Scientist: The target is a DUF306 domain-containing protein from Robiginitalea, possibly just one domain of it. The site is a patch of strands and their adjoining loops.

The target sequence is: MKYNYCLSIILCLAAFGSCGTPKATGGSGFPYATTWELDFISGTRIAFEGLFPDRKPVLTFNAGEGTASGNSGCNGYTAPVEISGNRIEFGQPGPSTMMYCGPGENQFREMLQKVNRWEVNSNGKLTLLLGDIPMLRFKKASP

The starting design, a 63-residue minibinder, is: DLEEEIYDKAEKIAEEYAKEKGIEYEFFVYMDDDDGTYTIYLNVPGKKVIKLKGRKDKKEVLQ

Modelled complex:
């Protein structure tokens, strides 16, 4: 009887281990400890300031949880993210408010679903790419 | 608007290149605020992305 409970505990620990697998452990050199503010988005004629007239999107990447969180404009944003080597992939975003604050928010959310690579350039900016094409660029946010 | 003018120029360049080569394409523009340049990316299915650089200088764009 005692060993049967021990076996159940071991199975729970194994399941917990699978559930707790961080998605970001393979992202050597990825800048986790920084808040990133969007300063460029591709795929539209509208100037950046017209896309985000109120707030610019901001993301923080949480290594332990394998998530990206912040805002996509005036609405909150959180999503699972997988980072491995120079690759990055965003999962489906979680619930958020749906206030309208300009045309850029949908473009930003859609572009996050398309990107598959990341780079940090010589000026310390984070760039998210689709293949070789830079789609999003972030600068370090001011404290 | 300077960015709109750059986008229009990039579209014309992409169209001329695609017509000359007889290809289908998608194009993107990257605006680099740090060095005053932009890059046109022509994405052609099954081929390497083609990169064309230009400068953001308003005089250059208008001419």
């Amino acid at each position: 009887m005692k060993y049967n409970y021990c076996l159940s505990i071991i199975l729970c620990l194994a399941a917990f281990g699978s559930c707790g697998t961080p998605k970001a452990t393979g992202g050597s050199g990825f800048p986790y400890a920084t808040t990133w503010e969007l300063d460029f988005i591709s795929g539209t004629r509208i100037a950046f300031e017209g896309l985000f007239p109120d707030r610019k999107p901001v993301l923080t990447f949480n290594a332990g949880e394998g998530t990206a969180s912040g805002n996509s404009g005036c609405n909150g944003y959180t999503a699972p993210v997988e980072i491995s080597g120079n690759r990055i992939e965003f999962g489906q975003p979680g619930p958020s408010t749906m206030m309208y604050c300009g045309p850029g928010e949908n473009q930003f959310r859609e572009m996050l679903q398309k990107v598959n690579r990341w780079e940090v350039n010589s000026n310390g900016k984070l760039t998210l790419l689709l293949g070789d094409i830079p789609m999003l660029r972030f600068k370090k946010a001011s404290p | 608007d300077l960015e709109e003018e750059i986008y229009d120029k990039a579209e014309k360049i992409a169209e001329e290149y695609a017509k000359e080569k007889g290809i289908e394409y998608e194009f993107f523009v990257y605006m680099d605020d740090d060095d005053g340049t932009y890059t046109i990316y022509l994405n052609v299915p099954g081929k390497k992305v083609i990169k064309l650089k230009g400068r953001k200088d308003k005089k250059e764009v208008l001419q």

How do the two meet?

Colleague: All structures and binding effects here come from computed models of the complex, with nothing measured. The binder's first helix lies along the target loop carrying Thr44, Arg45 and Ala47. Its strands meet target Phe40, Ile133, Pro134 and Met135, with hydrogen bonds to target Ser42 and Arg137.

Scientist: In the first trial, does p.Val29Asp/p.Asp57Glu make the binder a stronger partner for the target?

Colleague: No, a weaker one is predicted. Binder Val29 makes a backbone hydrogen bond to target Ser42, while binder Asp57 has no lasting contact. The variant cannot be placed reliably. A charge near the target's nonpolar residues may be costly at position 29, but the two substitutions aren't separated.

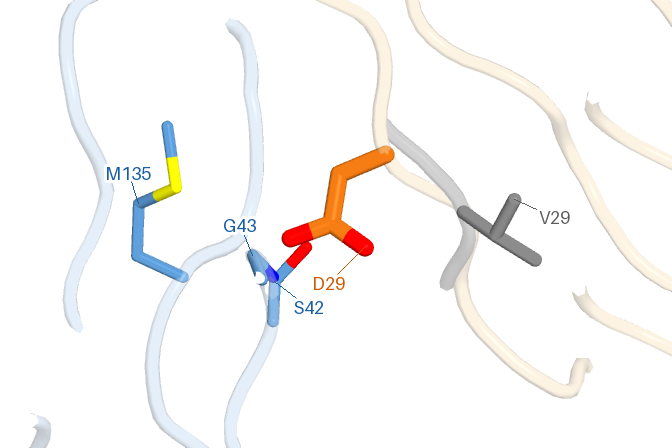
The p.Val29Asp variant is laid onto the earlier pose by target Ser42, Gly43 and Met135, with the old side chain gray, the new one orange and target residues blue. The close-ups each come from a single predicted structure, whose polar contacts are dashed; only those that persist from model to model count as bonds in the text.

Scientist: Is p.Met31Tyr tolerated without loss of affinity?

Colleague: Yes, with predicted affinity about unchanged. Either residue rests against target Phe40 and makes a backbone hydrogen bond to target Arg137, so the ring seems to add little here. The starting design stays.

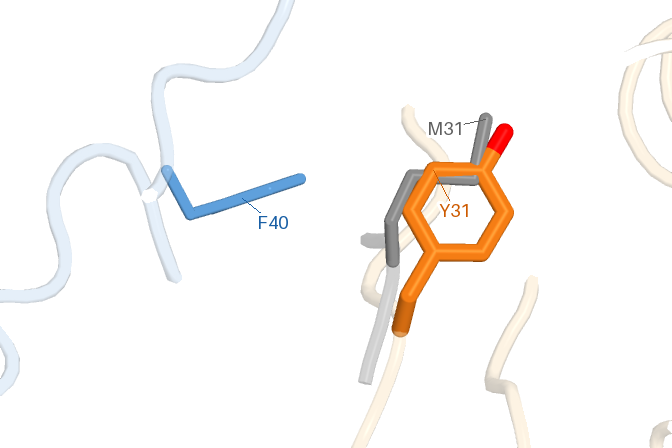
The substitution p.Met31Tyr is shown beside target Phe40.

Scientist: Is p.Asp32Phe/p.Tyr41His neutral as far as binding goes?

Colleague: No, it's predicted to be very detrimental. Binder Asp32 only grazes target Arg137, whereas binder Tyr41 covers target Ile133 and Pro134. The variant has no dependable placement. A smaller, more polar histidine may cover that pair poorly, though the phenylalanine could also be responsible.

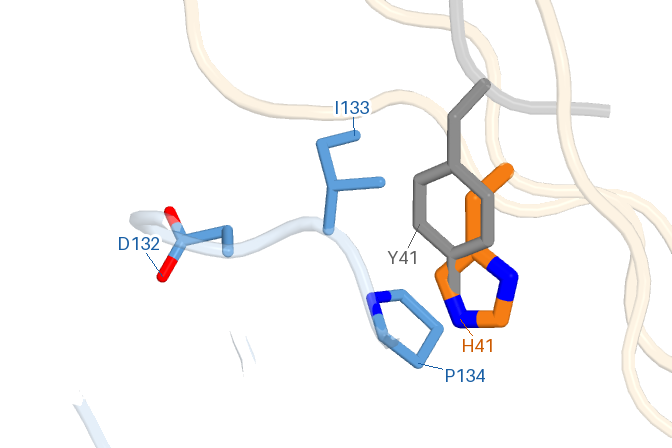
The substitution p.Tyr41His is shown with target Asp132, Ile133 and Pro134.

Scientist: Could you check whether p.Glu11Ala gives the target a stronger partner?

Colleague: Yes, a stronger one is predicted, and it becomes the best design so far. Binder Glu11 gives up its salt bridge to target Arg45, and alanine makes no stable contact. However, binder Glu4 now lies against that arginine and pairs with its charge, and binder Glu3 hydrogen-bonds to the backbone of target Phe48. The gain may come from these new helix contacts.

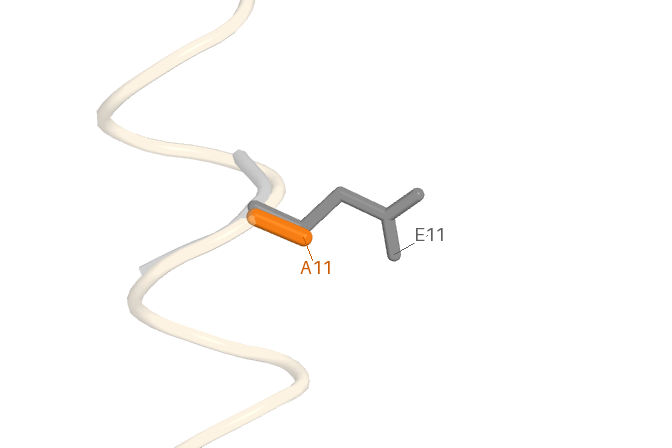
The substitution p.Glu11Ala is shown with the old binder laid onto the new pose and no target residue close enough to draw.

Scientist: With Ala11 carried forward, is p.Asp34His tolerated without loss of affinity?

Colleague: Yes, modelled affinity is about the same. Both residues hydrogen-bond from a binder loop to target Asn123. Histidine also leans against it, to no evident benefit, so Asp34 stays.

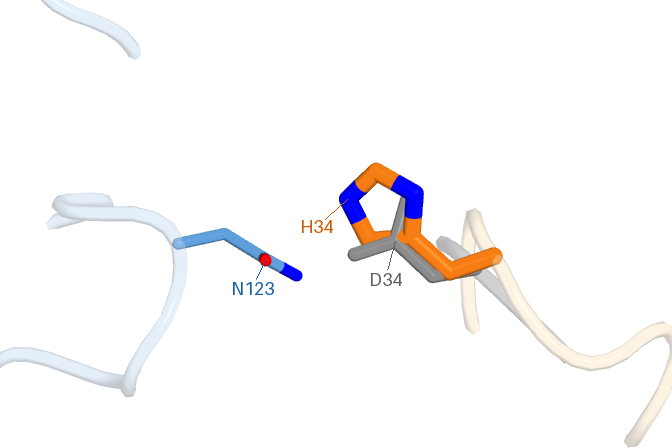
The substitution p.Asp34His is shown beside target Asn123.

Scientist: Is p.Phe27Asp/p.Met31Tyr a neutral change?

Colleague: No, it's predicted to be beneficial, and both substitutions are kept. Binder position 27, on the first strand, has no stable target contact either way. Binder Tyr31 touches target Pro134 as well as Phe40, and hydrogen-bonds to target Arg137.

The binder also shifts. Its Val29 reaches target Ile133, and its Asp32 gains contact with target Phe40 and a backbone hydrogen bond to Arg137. Its Phe28 leaves target Ile133 and Met135, and its Glu3 loses the bond to target Phe48. Tyr31 alone is neutral in the starting design, so neither substitution can take sole credit.

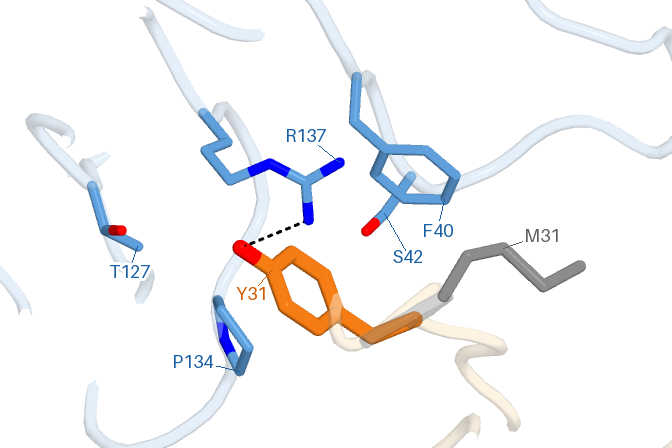
The substitution p.Met31Tyr is shown among target Phe40, Pro134 and Arg137.

Scientist: Does p.Tyr30Met make a stronger partner than the best design so far?

Colleague: No, a much weaker one in the predictions. Binder Tyr30 sits against target Phe40, which methionine hardly reaches, and binder Asp34 stops resting on target Arg137. A broad ring probably fits the phenylalanine better than a thin, flexible chain does.

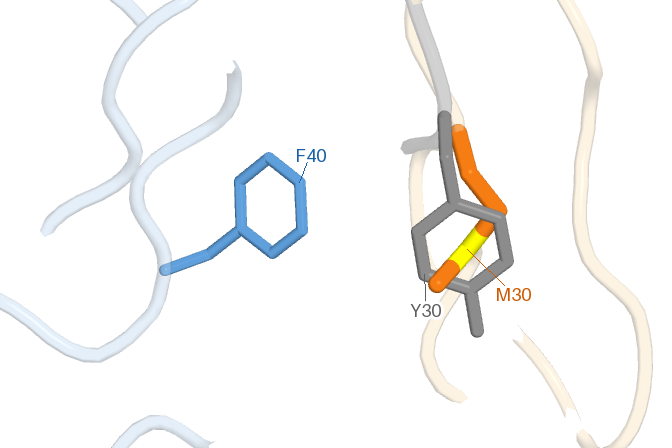
The substitution p.Tyr30Met is shown next to target Phe40.

Scientist: Can the binder take p.Tyr31Ile without losing affinity?

Colleague: No, a large loss is predicted. Binder Tyr31 spans target Phe40 and Pro134 and bonds to Arg137, while the variant's position is uncertain. Isoleucine suits strands, but its short, branched side chain probably cannot cover the same surface.

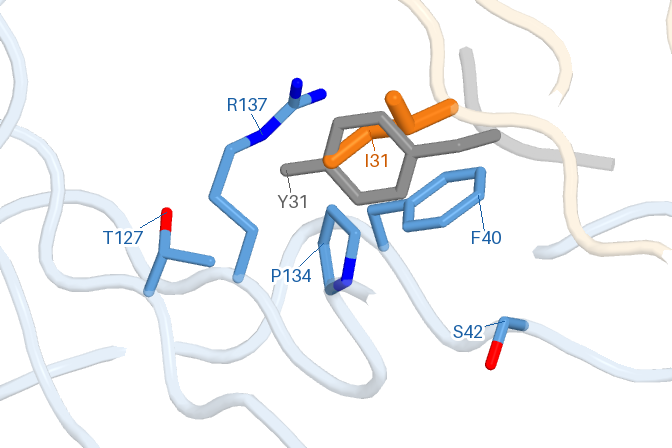
The substitution p.Tyr31Ile is shown with target Phe40, Pro134 and Arg137.

Scientist: Is p.Tyr7Met neutral for binding?

Colleague: No, it's computed to be very detrimental. Tyr7, on the binder's helix, contacts target Thr44 and Arg45, and methionine keeps only the arginine. Binder Glu4 and Asp8 also stop nestling against Arg45, and Glu4 loses its salt bridge. The ring may hold the arginine where those acids can meet it.

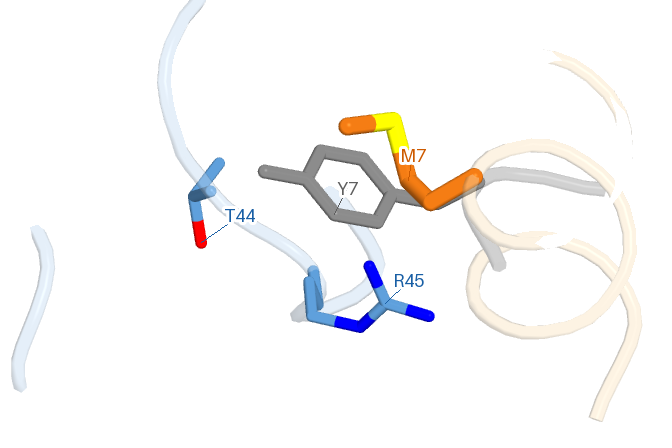
The substitution p.Tyr7Met is shown beside target Thr44 and Arg45.

Scientist: Could you check whether p.Ala11Glu/p.Val29Trp gives the target a stronger partner?

Colleague: Yes, a stronger one is predicted, and this is now the best design so far. Binder Val29 touches only target Ile133, whereas tryptophan spreads over Ser42, Gly43, Met111, Ile133 and Met135. Binder Tyr30 also gains a backbone hydrogen bond to target Ser42. The restored Glu11 has no lasting contact, so the broad indole ring is a plausible explanation, although this trial doesn't isolate it.

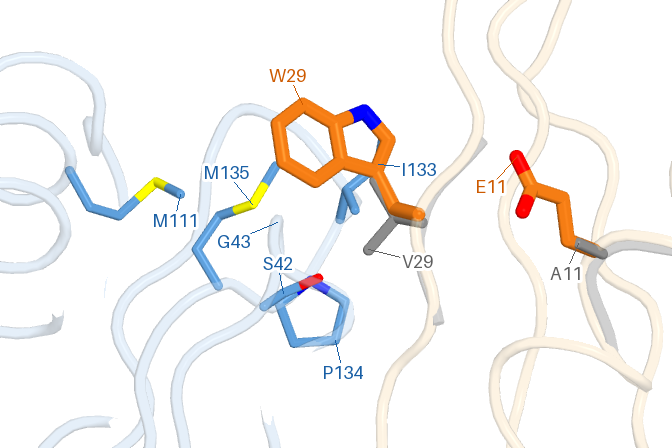
The substitutions p.Ala11Glu/p.Val29Trp are shown with target Ser42, Gly43, Met111, Ile133 and Met135.

Scientist: With both carried forward, is p.Trp29His/p.Tyr41Glu tolerated?

Colleague: No, predicted affinity falls sharply, and no reliable arrangement emerges. Binder Trp29 covers the patch around target Met111 and Met135, and binder Tyr41 covers target Ile133 and Pro134. Shrinking one ring and swapping the other for a charge probably leaves this nonpolar surface poorly matched.

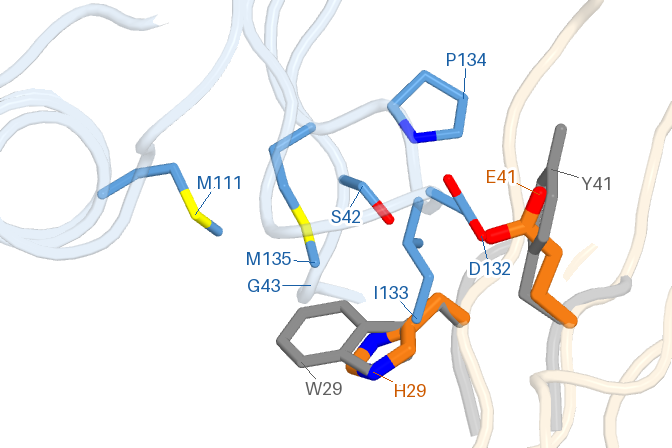
The p.Trp29His/p.Tyr41Glu variant is laid onto the earlier pose by target Met111, Ile133, Pro134 and Met135.

Scientist: Is p.Asp32Asn/p.Tyr41His a neutral change?

Colleague: No, it's expected to be very detrimental. Binder Asp32 meets target Phe40 and Arg137, and binder Tyr41 meets target Ile133 and Pro134. The variant's contacts can't be trusted. Both trials containing His41 fare badly, which casts suspicion on it, but each also changes position 32.

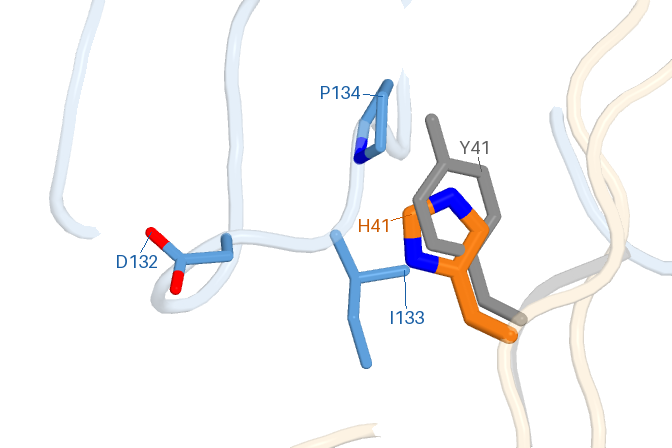
The substitution p.Tyr41His is shown near target Asp132, Ile133 and Pro134.

Scientist: Does the target get a stronger partner from p.Tyr31Lys/p.Asp33Asn?

Colleague: No, a far weaker one is predicted, with no clear binding position. Binder Asp33 only brushes target Arg137, while binder Tyr31 lies on target Phe40 and Pro134. The pair removes a ring and makes the binder more positive near the arginine, and either could hurt.

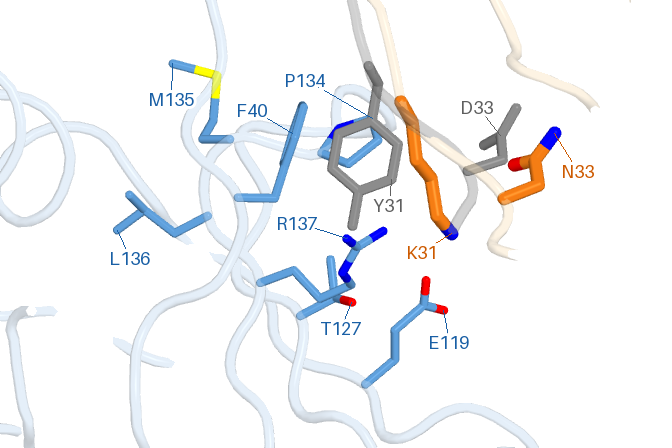
The substitutions p.Tyr31Lys/p.Asp33Asn are shown with target Phe40, Pro134 and Arg137.

Scientist: Does affinity hold up with p.Tyr31Arg/p.Asp34Asn?

Colleague: No, much of the predicted affinity is lost, and the placement is unreliable. In the best design so far, binder Asp34 forms salt bridges with target Lys125 and Arg137, which neutral asparagine cannot do. Arginine also replaces the ring lying on target Phe40 and Pro134, so both substitutions may contribute.

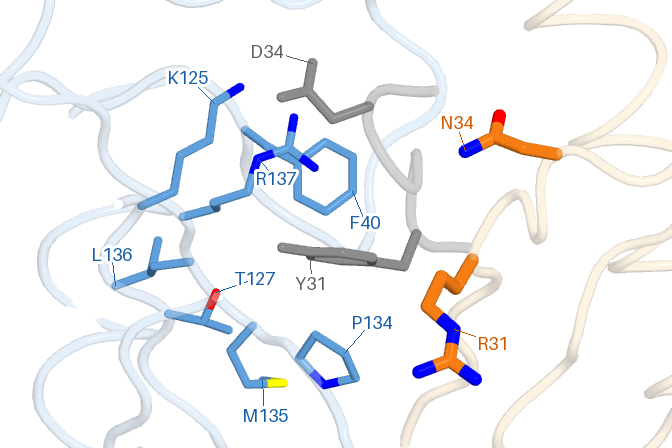
The substitutions p.Tyr31Arg/p.Asp34Asn are shown with target Phe40, Lys125, Pro134 and Arg137.

Scientist: Is p.Trp29Asp neutral as far as binding goes?

Colleague: No, it's highly detrimental in the models. Aspartate keeps contact with target Ile133 but loses Ser42, Gly43, Met111 and Met135. As a lone substitution, it supports the idea that this patch prefers a large, mostly nonpolar side chain to a small, charged one.

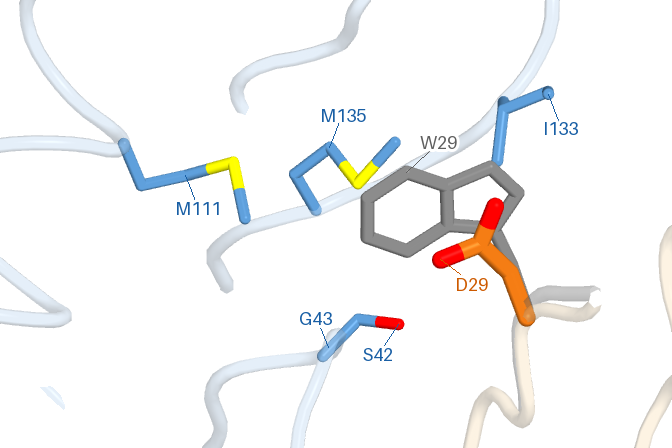
The substitution p.Trp29Asp is shown among target Ser42, Gly43, Met111, Ile133 and Met135.

Scientist: Would p.Asp34Thr give the target a stronger partner?

Colleague: No, a weaker one is predicted. Threonine loses the salt bridges to target Lys125 and Arg137 and only skims the latter. Those bridges apparently outweigh the repulsion between binder Asp34 and nearby target Asp39. The earlier tolerance of histidine belongs to a pose in which this position faces target Asn123 instead.

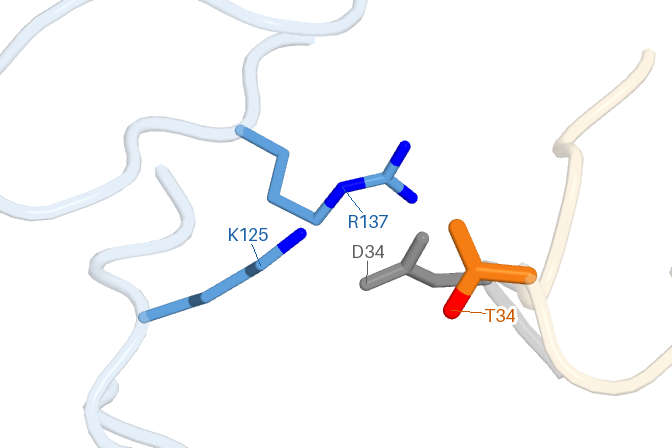
The substitution p.Asp34Thr is shown beside target Lys125 and Arg137.

Scientist: Is p.Leu42Ile/p.Lys58Ile tolerated without loss of affinity?

Colleague: No, predicted affinity drops. Binder positions 42, in the second strand, and 58, in a loop, have no consistent target contact before or after. The contacts don't explain this result.

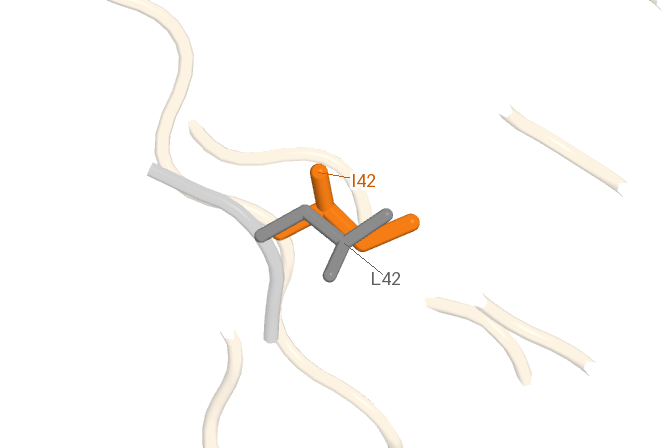
The substitution p.Leu42Ile is shown with no target residue near enough to draw.

Scientist: Is p.Glu4Tyr/p.Val49Met neutral for binding?

Colleague: No, it's predicted to be very detrimental. Binder Tyr4 still touches target Arg45 but cannot form a salt bridge, and binder Met49 touches target Ile133 as valine does. Binder Glu11 picks up a bridge to Arg45, while binder Trp29 loses target Ser42. As with p.Glu11Ala, pairing the arginine from position 4 looks preferable, though Met49 may share the blame.

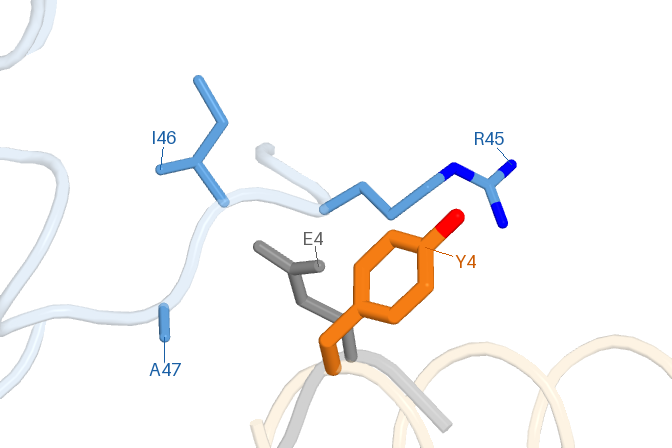
The substitution p.Glu4Tyr is shown with target Arg45, Ile46 and Ala47.

Scientist: Could you check whether p.Tyr31Leu makes a stronger partner?

Colleague: No, a much weaker one is predicted. Without the ring against target Phe40 and Pro134, the binder finds no convincing position. As with isoleucine, hydrophobicity alone seems insufficient. Methionine matches tyrosine in the starting design, so reach and pose may both matter.

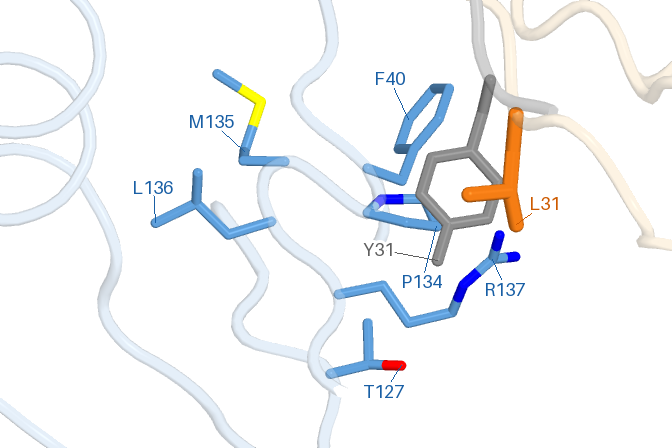
The substitution p.Tyr31Leu is shown near target Phe40, Pro134 and Arg137.

Scientist: Which design is best overall?

Colleague: The one carrying p.Phe27Asp/p.Val29Trp/p.Met31Tyr, with position 11 back to glutamate. It is predicted to bind far better than the start, and its interface is modelled with confidence.

Its sequence is: DLEEEIYDKAEKIAEEYAKEKGIEYEDFWYYDDDDGTYTIYLNVPGKKVIKLKGRKDKKEVLQ

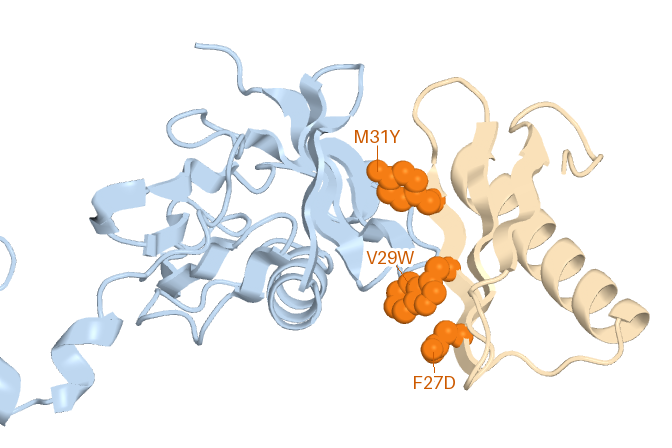
The whole final complex is shown with the target pale blue, the binder pale orange and the side chains that differ from the start as orange spheres.

Scientist: So what does this target want from a binder?

Colleague: The predictions favor an aromatic run on the binder's first strand: Trp29 over target Met111, Ile133 and Met135, Tyr30 against target Phe40, and Tyr31 across target Phe40 and Pro134. Backbone hydrogen bonds to target Ser42 and Arg137 secure that strand. Binder Tyr41, over target Ile133 and Pro134, also looks worth keeping, though it is never changed alone.

On the flanks, they favor acids facing the target's basic residues. Binder Asp34 pairs with target Lys125 and Arg137, while binder Glu4 and Asp8 pair with target Arg45 alongside the ring of binder Tyr7. They argue against removing the charge at binder position 4 or 34, putting charge at 29 or 31, and trading the rings at 7, 30 or 31 for aliphatic side chains.